# Fitting a nanobody to a phage tail assembly protein

How can a binder cover exposed hydrocarbon without stranding nearby polar groups away from water? That was the problem posed by a phage tail assembly protein from Roseobacteraceae, whose site mixed methionines and aromatic rings with charged residues across helices and loops. All structures and outcomes here were computed, not measured.

Target sequence, possibly a single domain: MFNIIERPTFTRTVKVRVPKDDGVDEQDFKATFNAMDDDAFNGLGMMDIEGTKEFLRQAVVSLDDLTGADGKPIPYSEEIREAVFKLAYARVALMGAFHNGMMGALPGN

Starting nanobody: QLQLVESGGGLVQAGGSMRLSCAASRNIEFMAAGWHRQAPGKQRELVAKIFGELTSYADSVKGRFTISRDNTKNTVYLQMNSLKVEDTAVYYCAAFDFLSDELYWGQGTQVTVSS

Structure prediction before any mutation:
Amino acid sequence: MFNIIERPTFTRTVKVRVPKDDGVDEQDFKATFNAMDDDAFNGLGMMDIEGTKEFLRQAVVSLDDLTGADGKPIPYSEEIREAVFKLAYARVALMGAFHNGMMGALPGN
Amino acid sequence: QLQLVESGGGLVQAGGSMRLSCAASRNIEFMAAGWHRQAPGKQRELVAKIFGELTSYADSVKGRFTISRDNTKNTVYLQMNSLKVEDTAVYYCAAFDFLSDELYWGQGTQVTVSS
């Protein structure tokens, strides 16, 4: 049965490429996203940083498996969400994970 | 260091069709892409945008214009049908790079719709 009223959610491991002196360090966390449709997309700017953050605010249900500098878990909150969204390398990883999740029916994904 | 080059513009009669192409100098699959237009004396306005399979259109072009992309050719398209005189404008391709937070523009291509 296809439910046209509810937006489905999906969870992906988000692999973040953190810059380091000798290359990148790949770190990961979990993000749960809403599936977006064209109507939701139509209301979002997306052609600048603030538009990208607003897209992510609508698309992201939760971020999980986050840790602080001390390695201890950080629970999800709006404050932590916004701290993650300030990091360009985290934003690009989130956009990629969302894109690949929405494109999941494509061959070779 | 992204270059965008539009092509396909020109003169067309009202009611006609035209397809614009935007060739990117590198892969833009994971960027948001779009077409803007600027008519004489008007501000530049977003016409259509695409991210992945998500598309969105200005109300003035819904049902007449279709944005699409071919990632194997690094190209974004705008198929324009049922053209009206008010569609006359310079059309610009744009892409937003989520990593660098930079918005890139093409040089524009003129579309002129005659009655």

Numbering is sequential along each chain, not by an antibody scheme. Every change was made in the binder.

## 1. p.Phe98Trp and p.Leu103Glu

In CDR3, Phe98 touched target Met46, Thr52, Val92 and Met95, while Leu103 touched target Met47. The modelled interaction got weaker than in the starting design. Trp98 kept only the two methionines and Glu103 scarcely reached its neighbour, suggesting poorer hydrophobic coverage.

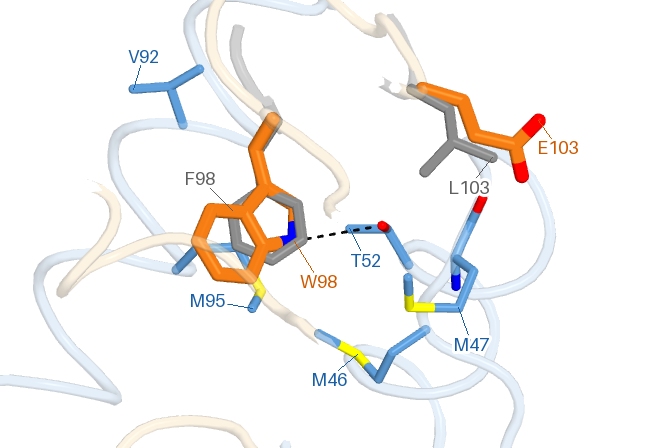
Changes p.Phe98Trp and p.Leu103Glu, with old side chains gray, new ones orange, and target Met46, Met47 and Met95 blue. Only one of the repeated predictions is pictured each time, with dashes for its possible hydrogen bonds; the text counts only contacts that most of the models share.

## 2. p.Ala32Arg and p.Leu54Ser

Ala32 in CDR1 met target Met46; Leu54 in CDR2 lay against target Met36, Asp37, Phe41 and Phe55. This variant was expected to be a much weaker binder. It could not be placed reliably, so crowding by arginine and lost leucine packing remained conjectures.

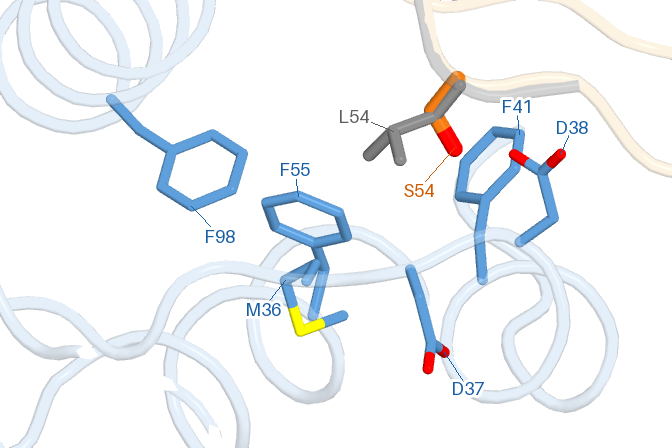
Change p.Leu54Ser, superimposed on the earlier pose, near target Met36, Phe41 and Phe55.

## 3. p.Lys49Pro and p.Leu103Phe

Lys49 in CDR2 hydrogen-bonded to the target backbone at Phe41, Leu44 and Gly45; Leu103 touched target Met47. The modelled interface deteriorated. Phe103 preserved its contact, but Pro49, which cannot donate hydrogen bonds, merely rested against target Phe41. The missing bonds probably mattered.

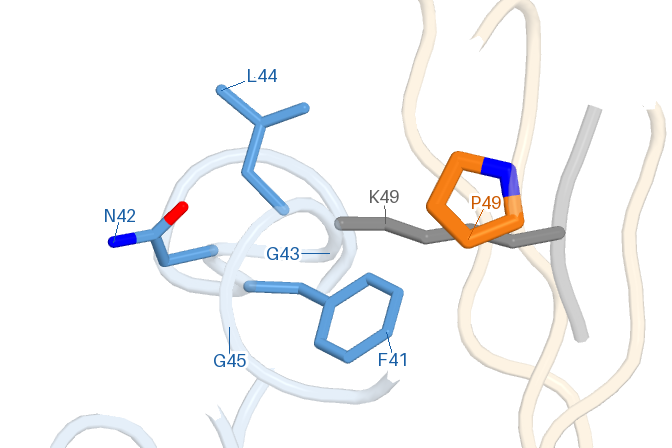
Change p.Lys49Pro beside target Phe41, Leu44 and Gly45.

## 4. p.Phe30Leu and p.Gly52Ser

Phe30 in CDR1 leaned on target His99, which Gly52 in CDR2 only grazed. The modelled interaction got stronger, making this the running best. Leu30 additionally reached target Gly96, and binder Ser52 and Glu29 both gained hydrogen bonds to the histidine. Better pairing of its polar ring may have helped, though neither change was tested alone.

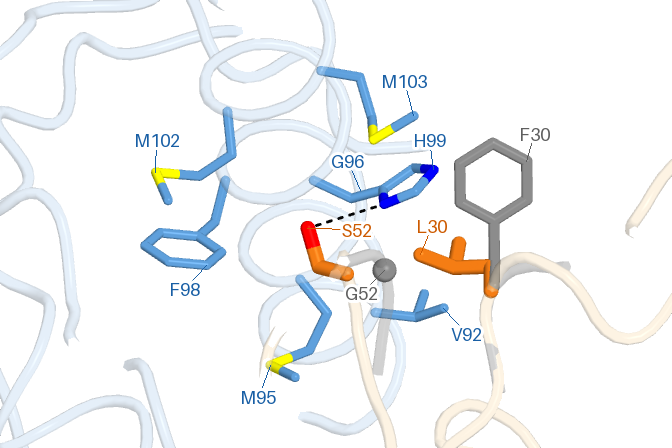
Changes p.Phe30Leu and p.Gly52Ser near target Gly96 and His99.

## 5. p.Leu30Asp and p.Phe51Leu

Leu30 touched target Gly96 and His99; Phe51 in CDR2 sat among target Phe41, Met46, Phe55, Met95 and Phe98. The modelled interface deteriorated sharply. Asp30 found no lasting partner, and Leu51 lost target Met46 and Phe98. Both changes plausibly uncovered nonpolar surface.

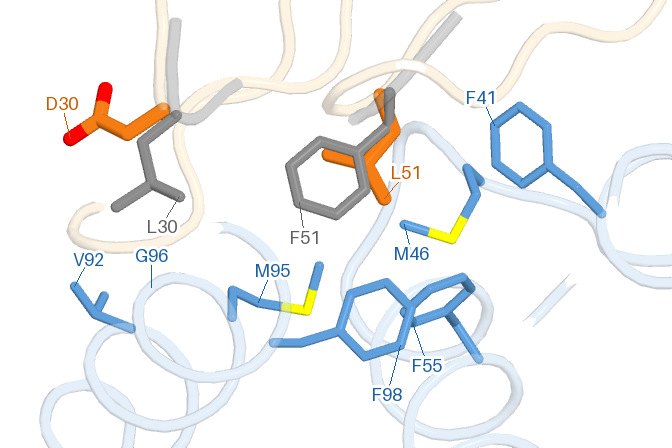
Changes p.Leu30Asp and p.Phe51Leu with target Met46, Gly96 and Phe98.

## 6. p.Ser52Phe and p.Phe96Leu

Ser52 hydrogen-bonded to target His99, and Phe96 in CDR3 covered target Met47, Asp48 and Ile49. A much weaker binder was predicted. Phe52 lost the bond while reaching target Met102, Met103 and Leu106; Leu96 lost target Ile49. The added ring may have disturbed the fit, since several contacts elsewhere also disappeared.

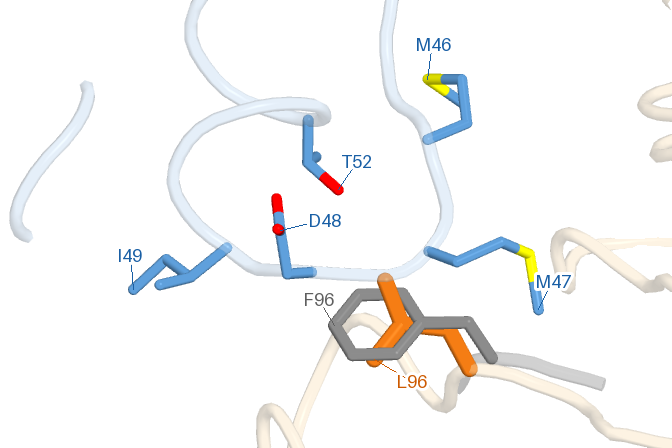
Change p.Phe96Leu beside target Met47, Asp48 and Ile49.

## 7. p.Leu54Ile and p.Phe96Leu

Leu54 touched target Met36, Asp37, Phe41, Phe55 and Phe98; Phe96 covered target residues 47–49. The modelled interaction was essentially unchanged, and neither change was kept. Ile54 retained the hydrophobic partners, while Leu96 again lost target Ile49. This apparent tolerance of Leu96 pointed to Phe52 as the previous variant's main liability.

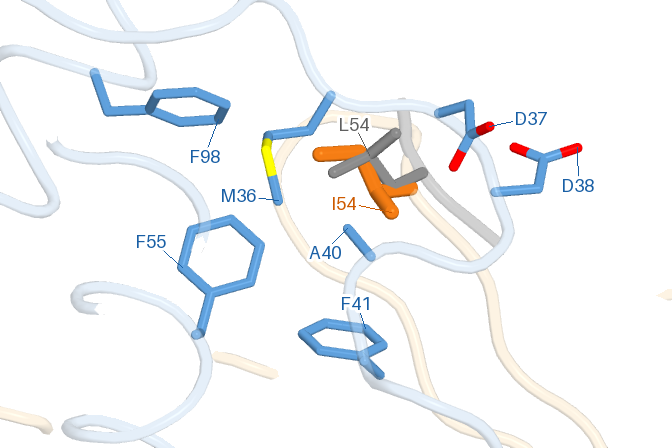
Change p.Leu54Ile among target Met36, Phe41, Phe55 and Phe98.

## 8. p.Phe51Lys and p.Leu99Ile

Phe51 occupied the target's phenylalanine and methionine cluster, and Leu99 in CDR3 touched target Val92. The modelled interaction got much weaker. Ile99 kept its contact and Lys51 lost only target Phe98, but burying a charge among nonpolar groups was probably costly.

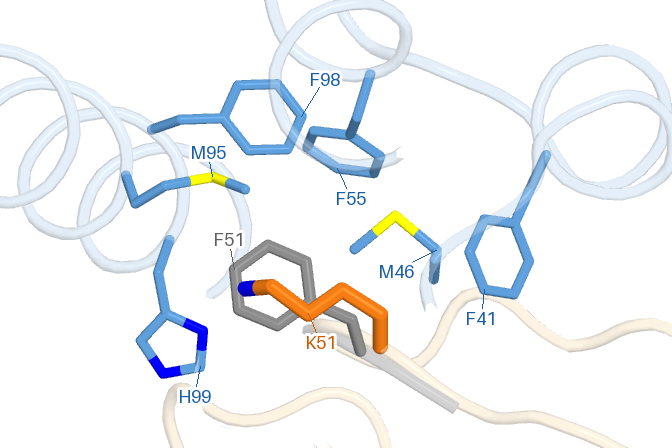
Change p.Phe51Lys among target Phe41, Met46, Phe55 and Met95.

## 9. p.Thr55Arg and p.Phe96Arg

Thr55 in CDR2 made a backbone hydrogen bond to target Asp38; Phe96 covered target residues 47–49. This variant was expected to be a weaker binder. Arg55 kept its bond, while Arg96 bonded to the backbone of target Met47 but left Ile49. Binder Asp101 also lost its salt bridge to target Arg91, and these losses perhaps outweighed the new bond.

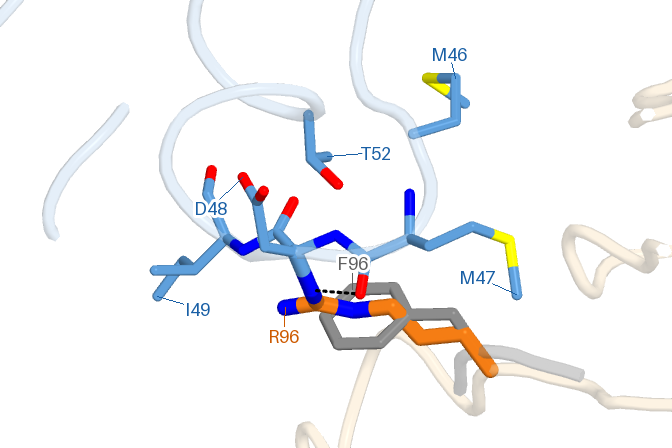
Change p.Phe96Arg beside target Met47, Asp48 and Ile49.

## 10. p.Ser52Ala and p.Asp101Glu

Ser52 bonded to target His99; Asp101 in CDR3 touched target Ile49 and paired with Arg91. The modelled interface held about level, so the running best stood. Glu101 preserved both contacts. Ala52 touched the histidine without bonding, suggesting that the serine hydroxyl was dispensable.

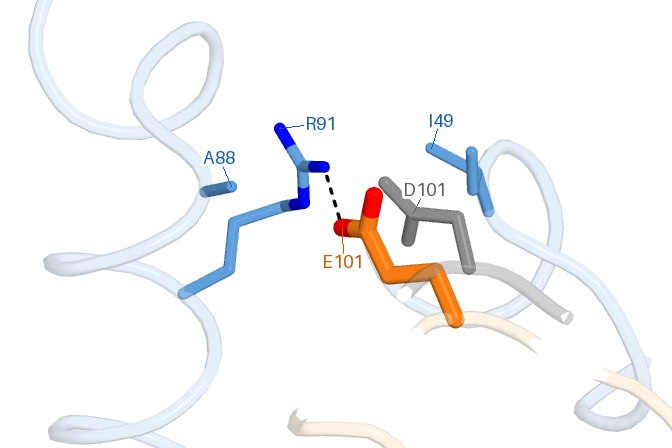
Change p.Asp101Glu near target Ile49 and Arg91.

## 11. p.Ala33Val and p.Glu53Ile

Ala33 in CDR1 grazed target Met47, while Glu53 in CDR2 lay against target Met103 and Leu106. The modelled interface improved, and both changes were carried forward. Val33 remained peripheral, and Ile53 met target Met102. Hydrocarbon probably suited this nonpolar patch better than a carboxylate, although valine could also have contributed.

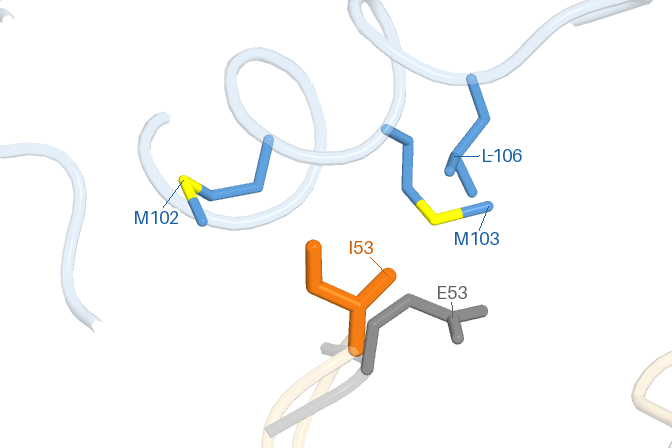
Change p.Glu53Ile beside target Met102, Met103 and Leu106.

## 12. p.Ser52Arg and p.Tyr57Arg

Ser52 bonded to target His99, and Tyr57 in CDR2 scarcely reached target Asn42. The modelled interaction became far weaker. Both arginines reproduced those contacts, but binder Leu30 lost target Gly96 and binder Phe98 lost target Val92. Added bulk or charge may have shifted the fit.

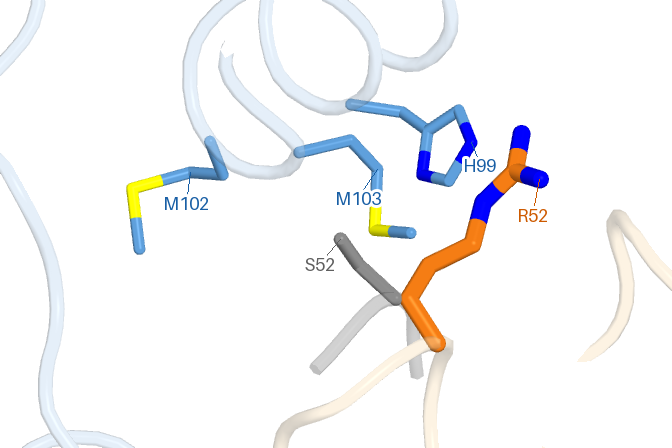
Change p.Ser52Arg near target His99, Met102 and Met103.

## 13. p.Ala32Pro and p.Asp101Glu

Ala32 touched target Met46; Asp101 engaged target Ile49 and Arg91. Predicted binding stayed about the same, and the variant was set aside. Pro32 added target Met47 and Glu101 kept the salt bridge, while binder Phe98 lost target Val92, possibly offsetting the gain.

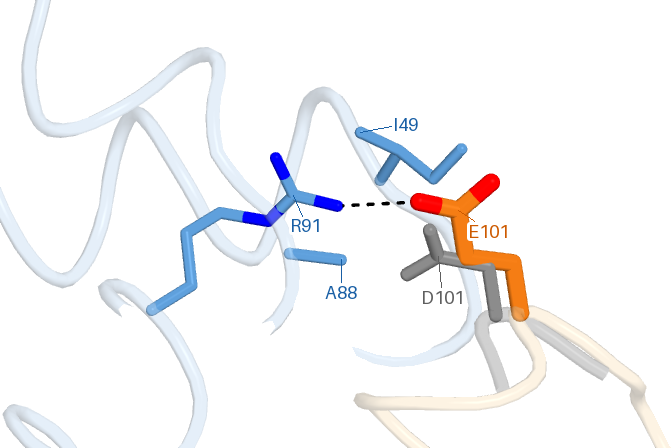
Change p.Asp101Glu with target Ile49, Ala88 and Arg91.

## 14. p.Leu99Glu and p.Asp101Glu

Leu99 rested on target Val92; Asp101 engaged target Ile49 and Arg91. This variant was expected to be a stronger binder and became the running best. Both glutamates kept the old partners, so contacts did not explain the gain. Because Glu101 had appeared in two neutral variants, Glu99 or the combination seemed responsible, perhaps through attraction to target Arg91.

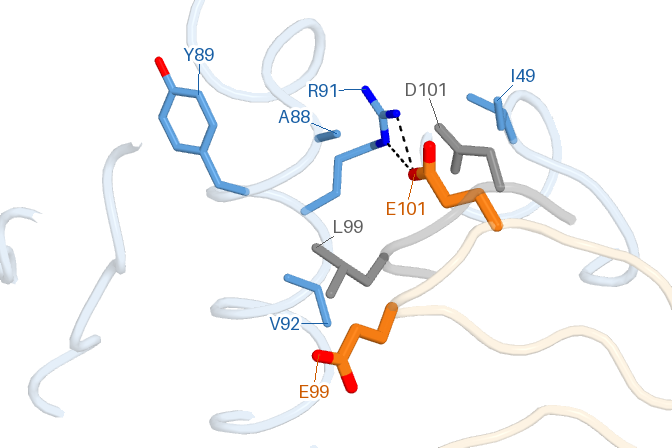
Changes p.Leu99Glu and p.Asp101Glu near target Ile49, Arg91 and Val92.

## 15. p.Ser56Gln and p.Phe98Met

Ser56 in CDR2 touched target Phe41 and Asn42; binder Phe98 spanned target Met46, Thr52 and Met95. The modelled interface deteriorated greatly. Gln56 kept both neighbours, but Met98 reached only target Met95, suggesting that a flexible chain could not replace the broad ring.

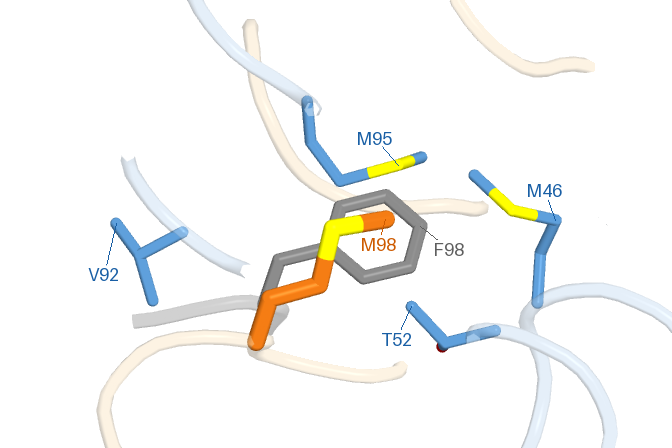
Change p.Phe98Met among target Met46, Thr52 and Met95.

## 16. p.Phe51Leu and p.Ser52Ile

Phe51 filled the target's hydrophobic cluster, and Ser52 bonded to target His99. A far weaker binder was expected. Leu51 retained only target Phe41 and Phe55, while Ile52 traded the bond for additional packing. Both the missing ring and the bulkier neighbour echoed earlier setbacks, and either could have contributed.

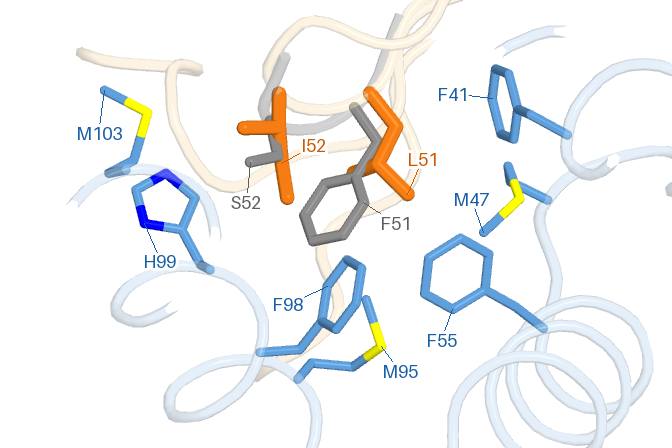
Changes p.Phe51Leu and p.Ser52Ile near target Phe41, Phe55 and His99.

## 17. p.Ser52Gly and p.Phe98Ile

Ser52 bonded to target His99; binder Phe98 touched target Met46, Thr52 and Met95. The modelled interaction got much weaker. Gly52 hardly reached the histidine, Ile98 kept only target Met95, and CDR1 contacts shifted, suggesting a looser fit across the loops.

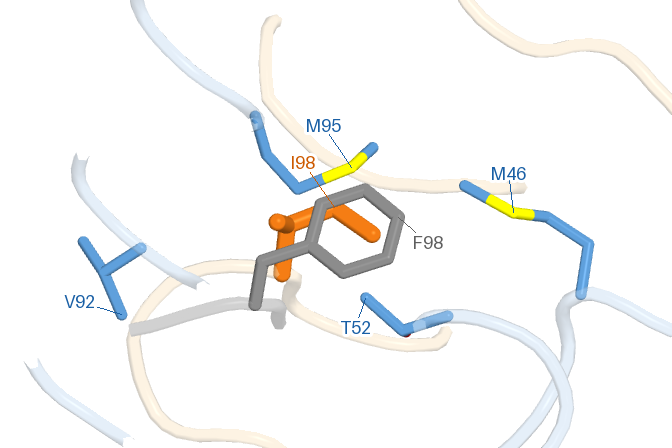
Change p.Phe98Ile among target Met46, Thr52 and Met95.

## The resulting design

Variant 14 was the overall best and was expected to be a much stronger binder than the start. Its confidently predicted interface came from a design carrying p.Phe30Leu, p.Ala33Val, p.Gly52Ser, p.Glu53Ile, p.Leu99Glu and p.Asp101Glu.

Final nanobody: QLQLVESGGGLVQAGGSMRLSCAASRNIELMAVGWHRQAPGKQRELVAKIFSILTSYADSVKGRFTISRDNTKNTVYLQMNSLKVEDTAVYYCAAFDFESEELYWGQGTQVTVSS

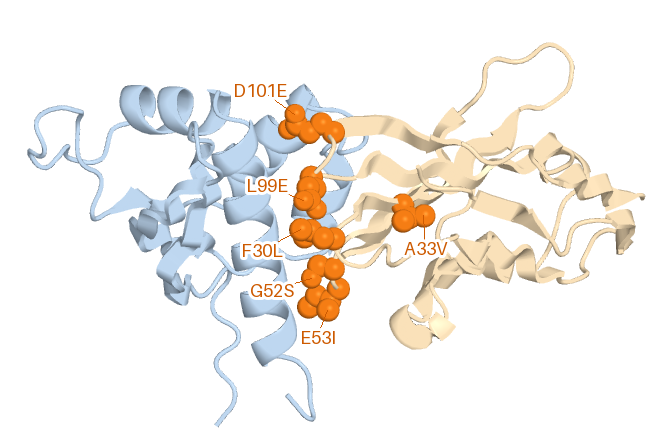
The final complex, with target pale blue, binder pale orange and changed side chains as orange spheres.

## What this target wants

The predictions favored a hydrophobic centre: binder Phe51 and Phe98 against target Met46 and Met95, leucine or isoleucine at binder position 54, and phenylalanine or leucine at 96. Around it, they favored Lys49 bonding to the target backbone, Leu30 and a serine or alanine at 52 near target His99, Ile53 beside target Met102, and glutamates at 99 and 101 near target Arg91.

Because changes came in pairs, these preferences remained inferences. The predictions argued against replacing the binder's rings at 51 and 98, putting bulky residues at 52, removing the hydrogen bonds at 49, or introducing charged or polar side chains at 30, 51, 54, 96 and 103.